# Nanobody design against peptidase M15

Target, peptidase M15 from Vibrionaceae (possibly a single domain): MPIEGKYFKAHELACKCCGKHGVTQDLVNRLDLLRELWGKPIVLSSAYRCRNHPEERHKDTVGRHVQGIAVDIKYTGGELIELIALAKSLGFKGFGIAKTFLHIDLRKQDRYSVWFYN

Starting nanobody: QVQLQESGGGLVQAGGSLRLSCVASGRTEGLIIMVWFRQAPGKERKFVAAILDGRTRYAESVKGRFTISRDNAKNTVHLQMNSLKPEDTAVYYCHSIDSDTGVEYWGKGTQVTVSS

Backbone model:
Amino acid sequence: MPIEGKYFKAHELACKCCGKHGVTQDLVNRLDLLRELWGKPIVLSSAYRCRNHPEERHKDTVGRHVQGIAVDIKYTGGELIELIALAKSLGFKGFGIAKTFLHIDLRKQDRYSVWFYN
Amino acid sequence: QVQLQESGGGLVQAGGSLRLSCVASGRTEGLIIMVWFRQAPGKERKFVAAILDGRTRYAESVKGRFTISRDNAKNTVHLQMNSLKPEDTAVYYCHSIDSDTGVEYWGKGTQVTVSS
Repeated sequence: MPIEGKYFKAHELACKCCGKHGVTQDLVNRLDLLRELWGKPIVLSSAYRCRNHPEERHKDTVGRHVQGIAVDIKYTGGELIELIALAKSLGFKGFGIAKTFLHIDLRKQDRYSVWFYN
Repeated sequence: QVQLQESGGGLVQAGGSLRLSCVASGRTEGLIIMVWFRQAPGKERKFVAAILDGRTRYAESVKGRFTISRDNAKNTVHLQMNSLKPEDTAVYYCHSIDSDTGVEYWGKGTQVTVSS
């Protein structure tokens, strides 16, 4: 059985290029809790990515989406700040900010990583 | 390390009330969110309630009947359970995540049994 949660079904978590599954149970458990805290729907634009995914196949290192510990969350306007705060409370350490989505991941490190997409 | 210890479970008749407590000990400064889950026999653990900076959230099945609260001075979170139903019968678990380390903590659980 592919890993899924109360609010995030297997097809939402699968690689969009090939349909393979790879998210960790830990990620899904924290996403469900994020959804409970948020109190309204959370829409993912990306979750697991296989090594052949267009955004991953050129990388020398294994990305957090390939590791099954990252998602990209669609957001609008001021939702960004609240989503970051909630995700931080749940132990997320990686935060990639784009105009229309927020990347969060459970990378293991002491410092927070924050970056911007073009 | 952090330890979470639940108490207050027991047997109660339908319509009755119970108050659960969870005491956190150890390095608790990173425990920003406190959560109650429950697990009925043969079922998966299900979210019941959470508290974060005074903000509360409840599962739909318990809204209006259960109240979560937190006493930071005592490192204790409570779940006041009113109007109990047989379907509330479960082991209730206290849960938190250290926001700095990402480590999850679970209590050992306390049994709540609601008789009809």

The site was largely helical, with target Leu33, Leu37, Leu86 and Leu90 forming a hydrophobic patch and Asp26, Arg30, Glu36, Glu82 and Lys93 supplying charges. All structures and binding effects were computed predictions, not measurements. Substitutions always refer to the binder, which is numbered sequentially rather than by an antibody scheme.

## Round 1: Arg55Glu and Gly102Tyr

The Arg55Glu/Gly102Tyr variant's predicted engagement with the target faded sharply from the start's, and no reliable pose emerged. Binder Arg55 (CDR2) had formed a salt bridge with target Glu82, and Gly102 (CDR3) a backbone hydrogen bond with target Arg30. Charge reversal plausibly introduced repulsion, though neither substitution was isolated.

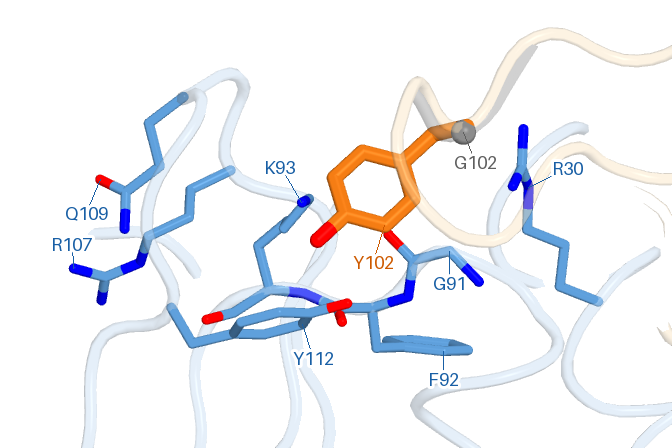
Gly102Tyr overlaid on the earlier pose near target Arg30, Gly91 and Lys93, with the old side chain gray, the new orange and target residues blue. These views use one predicted model apiece and draw its polar contacts as dashes; the text counts only contacts that most of the models share.

## Round 2: Gly54Ser and Gly102Ala

Gly54Ser with Gly102Ala strengthened predicted binding, giving a new running best. Position 54 (CDR2) made no lasting contact either way. Ala102 kept the bond to target Arg30 and added contact with target Gly91, suggesting room for a methyl group. Binder Phe37 also reached target Leu33, and Arg55 hydrogen-bonded to the target's Leu37 backbone. Credit belonged to the pair.

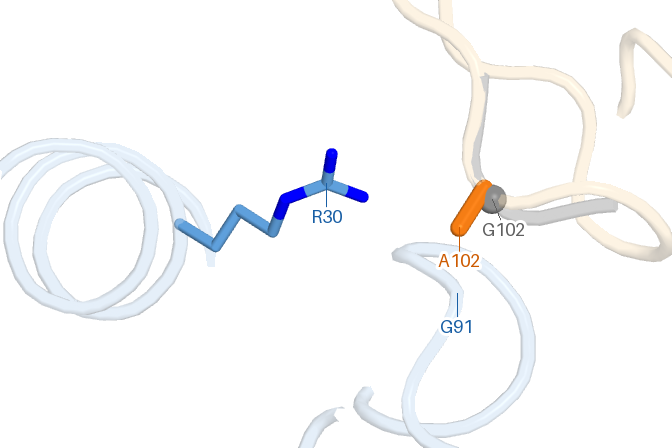
Gly102Ala beside target Arg30 and Gly91.

## Round 3: Ala50Trp

With Ala50Trp, predicted binding stayed put, so it was not kept. Alanine in CDR2 had only grazed target Leu37, whereas tryptophan bonded to its backbone and lay against target Leu37 and Leu86. Binder Ile33, however, lost target Leu37 and Leu90 as contacts rearranged, so gains and losses may have cancelled.

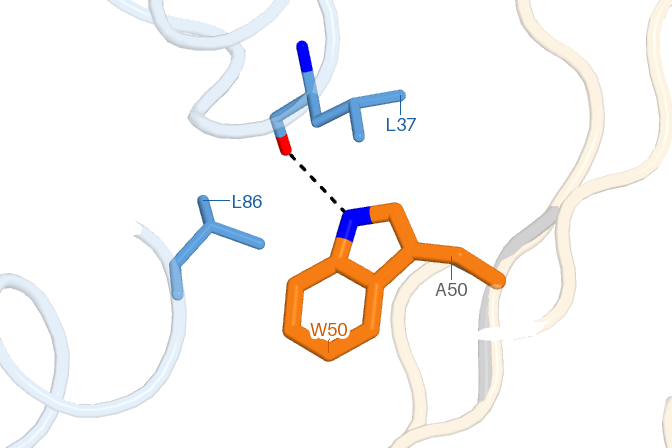
Ala50Trp near target Leu37 and Leu86, with the old binder overlaid on the new pose.

## Round 4: Ile33Trp and Ser99Lys

When Ile33Trp and Ser99Lys entered the running best, predicted binding was greatly weakened, leaving no dependable pose. Binder Ile33 (CDR1) had rested on target Leu37 and Leu90, and Ser99 (CDR3) on target Ser89. Either larger side chain may have crowded the interface.

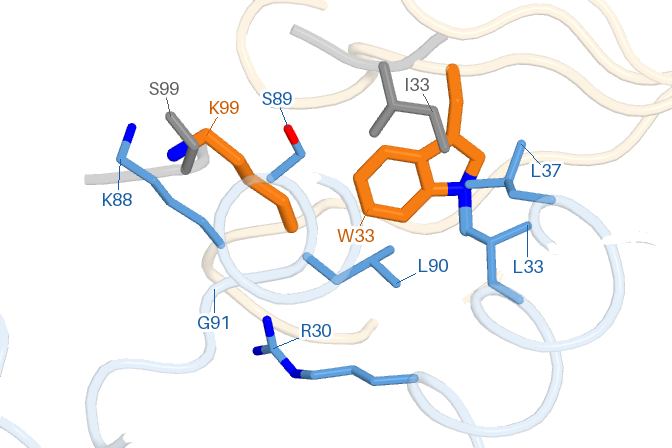
Ile33Trp and Ser99Lys near target Leu37, Ser89 and Leu90.

## Round 5: Arg55Tyr and Asp100Ile

The Arg55Tyr/Asp100Ile variant was a far weaker predicted binder than the running best and could not be placed with confidence. Tyrosine could not reproduce Arg55's salt bridge with target Glu82. Asp100 (CDR3) had bonded to target Lys93 through its backbone, making position 55 the likelier, though unproven, cause.

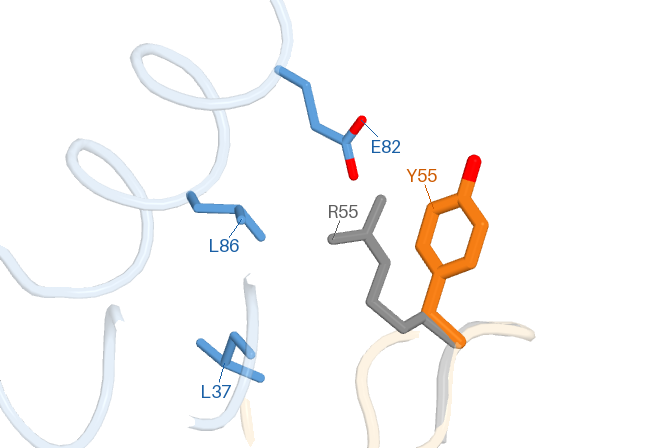
Arg55Tyr overlaid on the earlier pose near target Leu37, Glu82 and Leu86.

## Round 6: His95Tyr and Ile97Phe

Against the running best, His95Tyr with Ile97Phe was predicted to be far worse. In CDR3, Tyr95 met target Leu33 more fully than histidine had, and Phe97 traded target Leu90 for Leu33. Binder Val35, Phe37 and Phe47 all lost that leucine, suggesting the new rings displaced existing packing.

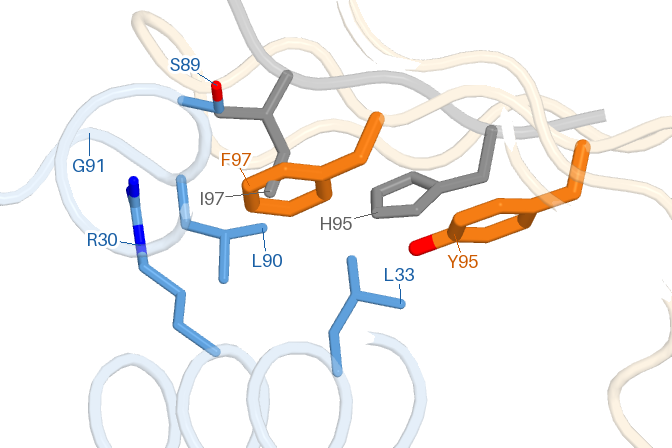
His95Tyr and Ile97Phe near target Arg30, Leu33 and Leu90.

## Round 7: Ser99Ala

The Ser99Ala variant's predicted engagement remained steady, and the running best stood. Alanine touched target Ser89 as serine had, so the hydroxyl appeared dispensable.

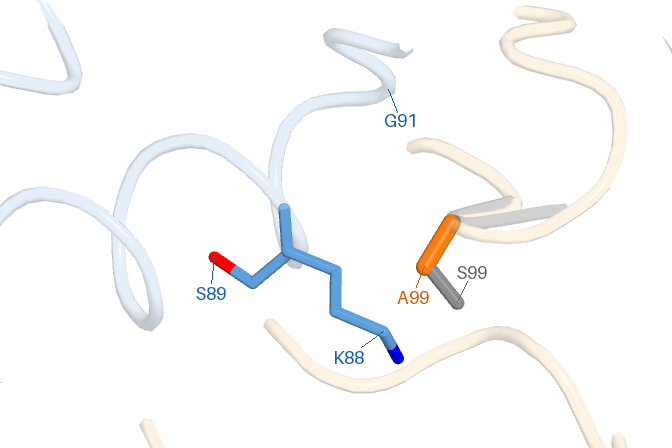
Ser99Ala near target Lys88, Ser89 and Gly91.

## Round 8: Ile33Val

Ile33Val strengthened predicted binding and was carried forward. Valine retained target Leu37 but gave up Leu90, while binder Arg55 gained contact with target Leu86. Removing a methylene may have let neighbouring residues settle closer.

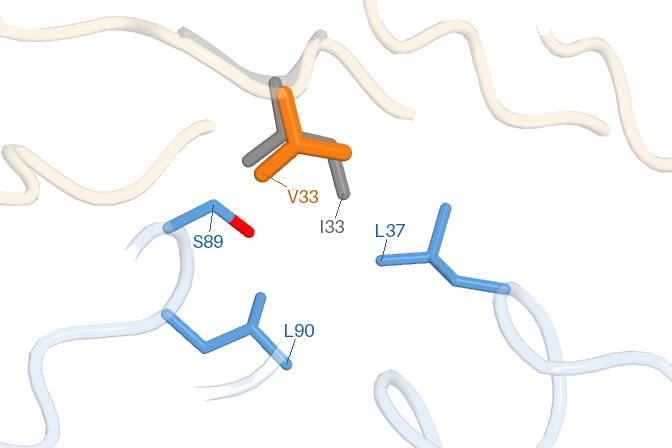
Ile33Val near target Leu37, Ser89 and Leu90.

## Round 9: Arg57Gln and Ile97Leu

With Arg57Gln and Ile97Leu, predicted binding went down steeply. Arg57 (CDR2) had bonded to the backbone of target Glu36 and Leu37; glutamine kept only the Leu37 bond. Leu97 left target Leu90 for Asn29 and Leu33. The pose shifted, and binder Val35 and Phe37 lost target Leu33. Either the shorter polar side chain or the altered branching could have been responsible.

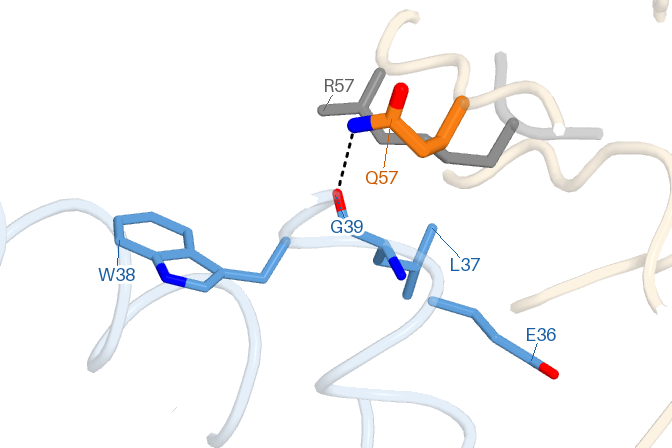
Arg57Gln beside target Glu36, Leu37, Trp38 and Gly39.

## Round 10: Arg55Val and Arg57Phe

Introducing Arg55Val and Arg57Phe greatly weakened predicted binding, and no credible pose remained. The arginines had bonded to the target backbone at Glu36 and Leu37, with Arg55 also pairing with target Glu82. Nonpolar side chains could supply neither interaction, probably explaining the loss.

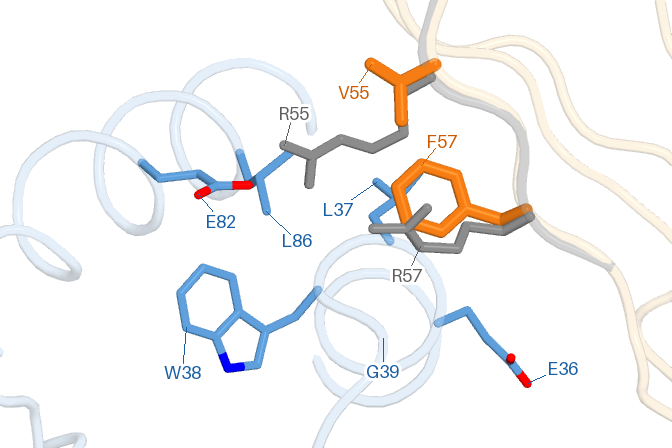
Arg55Val and Arg57Phe overlaid on the earlier pose near target Glu36, Leu37 and Glu82.

## Round 11: Asp100Tyr

The Asp100Tyr variant was predicted to bind about as well as the running best and was not adopted. Its backbone bond to target Lys93 persisted, suggesting the negative charge contributed little.

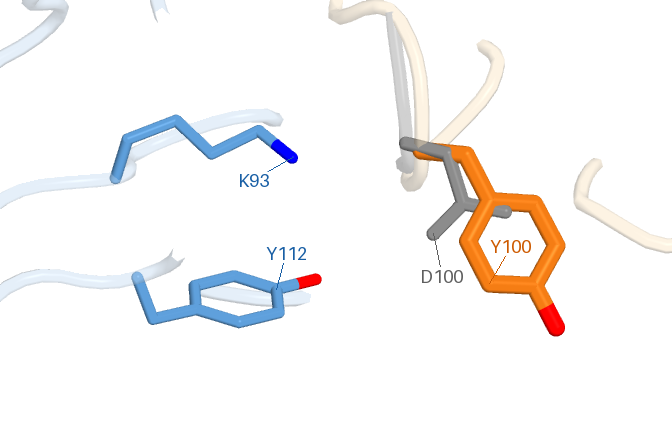
Asp100Tyr near target Lys93 and Tyr112.

## Round 12: Asp100Gly

Asp100Gly came out equivalent to the running best in predicted binding and was set aside. The bond to target Lys93 survived without any side chain. Binder Ser99 gained a hydrogen bond to the target's Lys88 backbone, to no evident benefit.

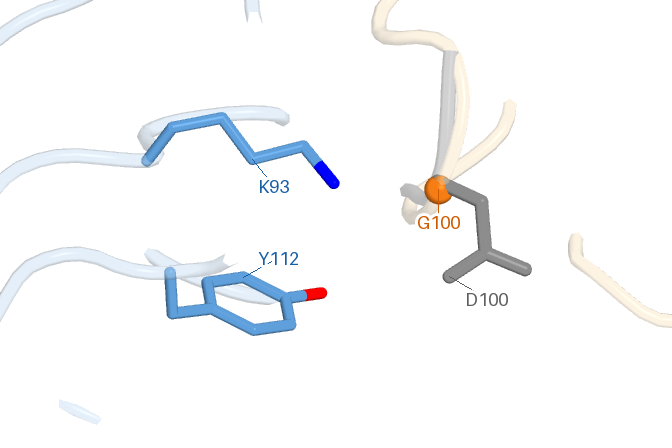
Asp100Gly near target Lys93 and Tyr112.

## Round 13: Ile32Lys and Glu104Asn

The Ile32Lys/Glu104Asn variant's predicted engagement intensified, making it the running best. Glu104 (CDR3) had formed a salt bridge with target Arg30 but sat near the like-charged target Asp26. Neutral asparagine hydrogen-bonded to Asp26 instead. Lys32 (CDR1) largely relinquished isoleucine's contact with target Ser89, which binder Leu52 picked up. Relief of repulsion plausibly helped, though the substitutions were not separated.

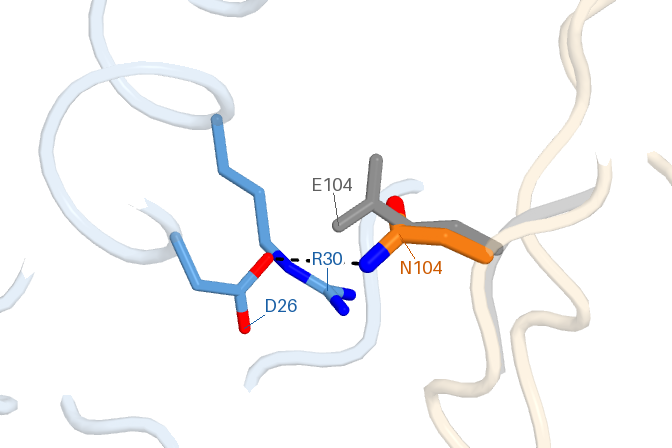
Glu104Asn beside target Asp26 and Arg30.

## Round 14: Ala102Tyr and Asn104Ser

Ala102Tyr with Asn104Ser weakened predicted binding. Tyr102 kept alanine's contacts and reached target Lys108, so tyrosine could be accommodated here. Ser104 lost the bond to target Asp26 and only brushed target Arg30. The contacts did not establish which change cost more.

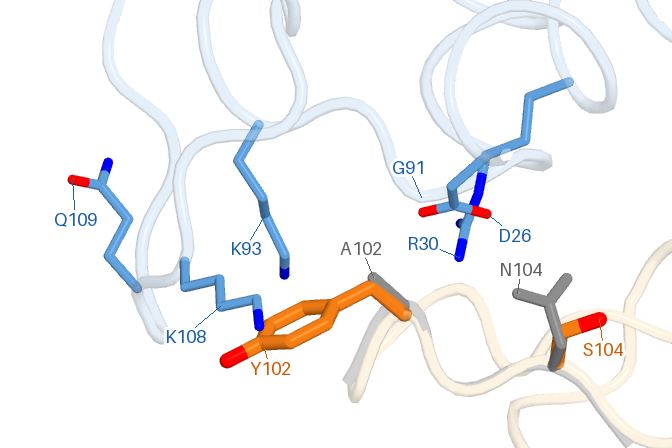
Ala102Tyr and Asn104Ser near target Asp26, Arg30, Gly91 and Lys108.

## Round 15: Ala102Ser and Asn104Tyr

With Ala102Ser and Asn104Tyr, predicted binding went down. Ser102 added hydrogen bonds to target Arg30 and the Gly91 backbone, but Tyr104 merely skimmed target Asp26 and Arg30, and binder Leu52 lost target Leu37. The added bonds apparently did not offset the pair's costs.

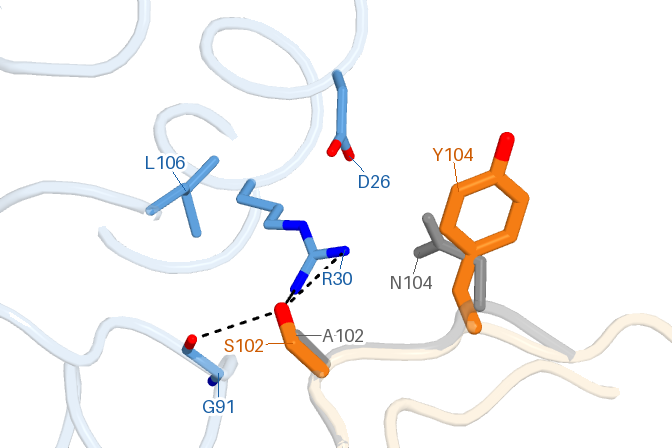
Ala102Ser and Asn104Tyr near target Asp26, Arg30 and Gly91.

## Round 16: Asn104Ile

When Asn104Ile was introduced, predicted binding was essentially unchanged, so asparagine stayed. Isoleucine exchanged the bond to target Asp26 for packing against target Arg30. That hydrogen bond thus seemed replaceable by nonpolar contact.

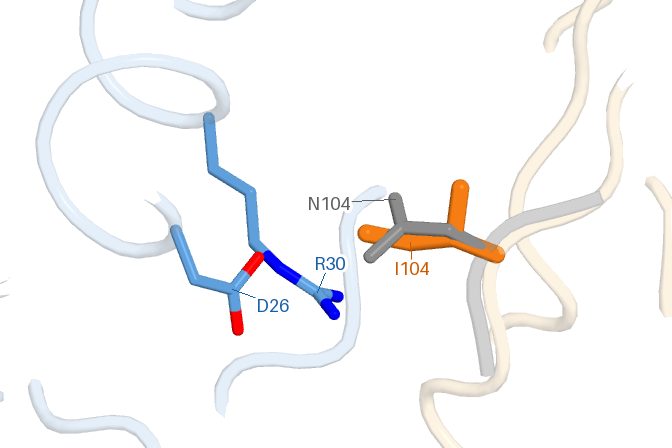
Asn104Ile beside target Asp26 and Arg30.

## The final design

The overall best came from round 13 and carried Ile32Lys, Ile33Val, Gly54Ser, Gly102Ala and Glu104Asn. It was predicted to bind far better than the start, with a confidently modelled interface.

Final nanobody: QVQLQESGGGLVQAGGSLRLSCVASGRTEGLKVMVWFRQAPGKERKFVAAILDSRTRYAESVKGRFTISRDNAKNTVHLQMNSLKPEDTAVYYCHSIDSDTAVNYWGKGTQVTVSS

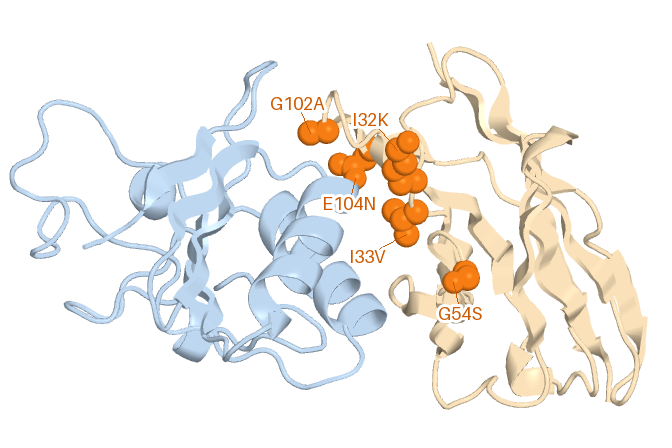
The final complex, with the target pale blue, the binder pale orange and side chains differing from the start as orange spheres.

## What the target wants from a binder

The predictions favored closely fitted hydrophobic side chains over the target's leucines: binder Val35, Phe37 and Phe47 on Leu33, binder Val33 and Leu52 on Leu37, and binder Ile97 on Leu90. Valine beat isoleucine at binder position 33.

They also favored binder Arg55 and Arg57, which bonded to the target backbone around Leu37, with Arg55 reaching target Glu82. Every variant replacing either arginine or Ile97 fared far worse, though each carried a second substitution.

In CDR3, serine or alanine suited position 99, and position 100 tolerated very different side chains, consistent with its backbone bond to target Lys93. The best designs had alanine at 102 and an uncharged residue contacting target Asp26 or Arg30 at 104, either asparagine or isoleucine.

The predictions argued against removing the CDR2 arginines, adding bulk around binder positions 33, 95 and 97 and, more tentatively, placing negative charge beside target Asp26.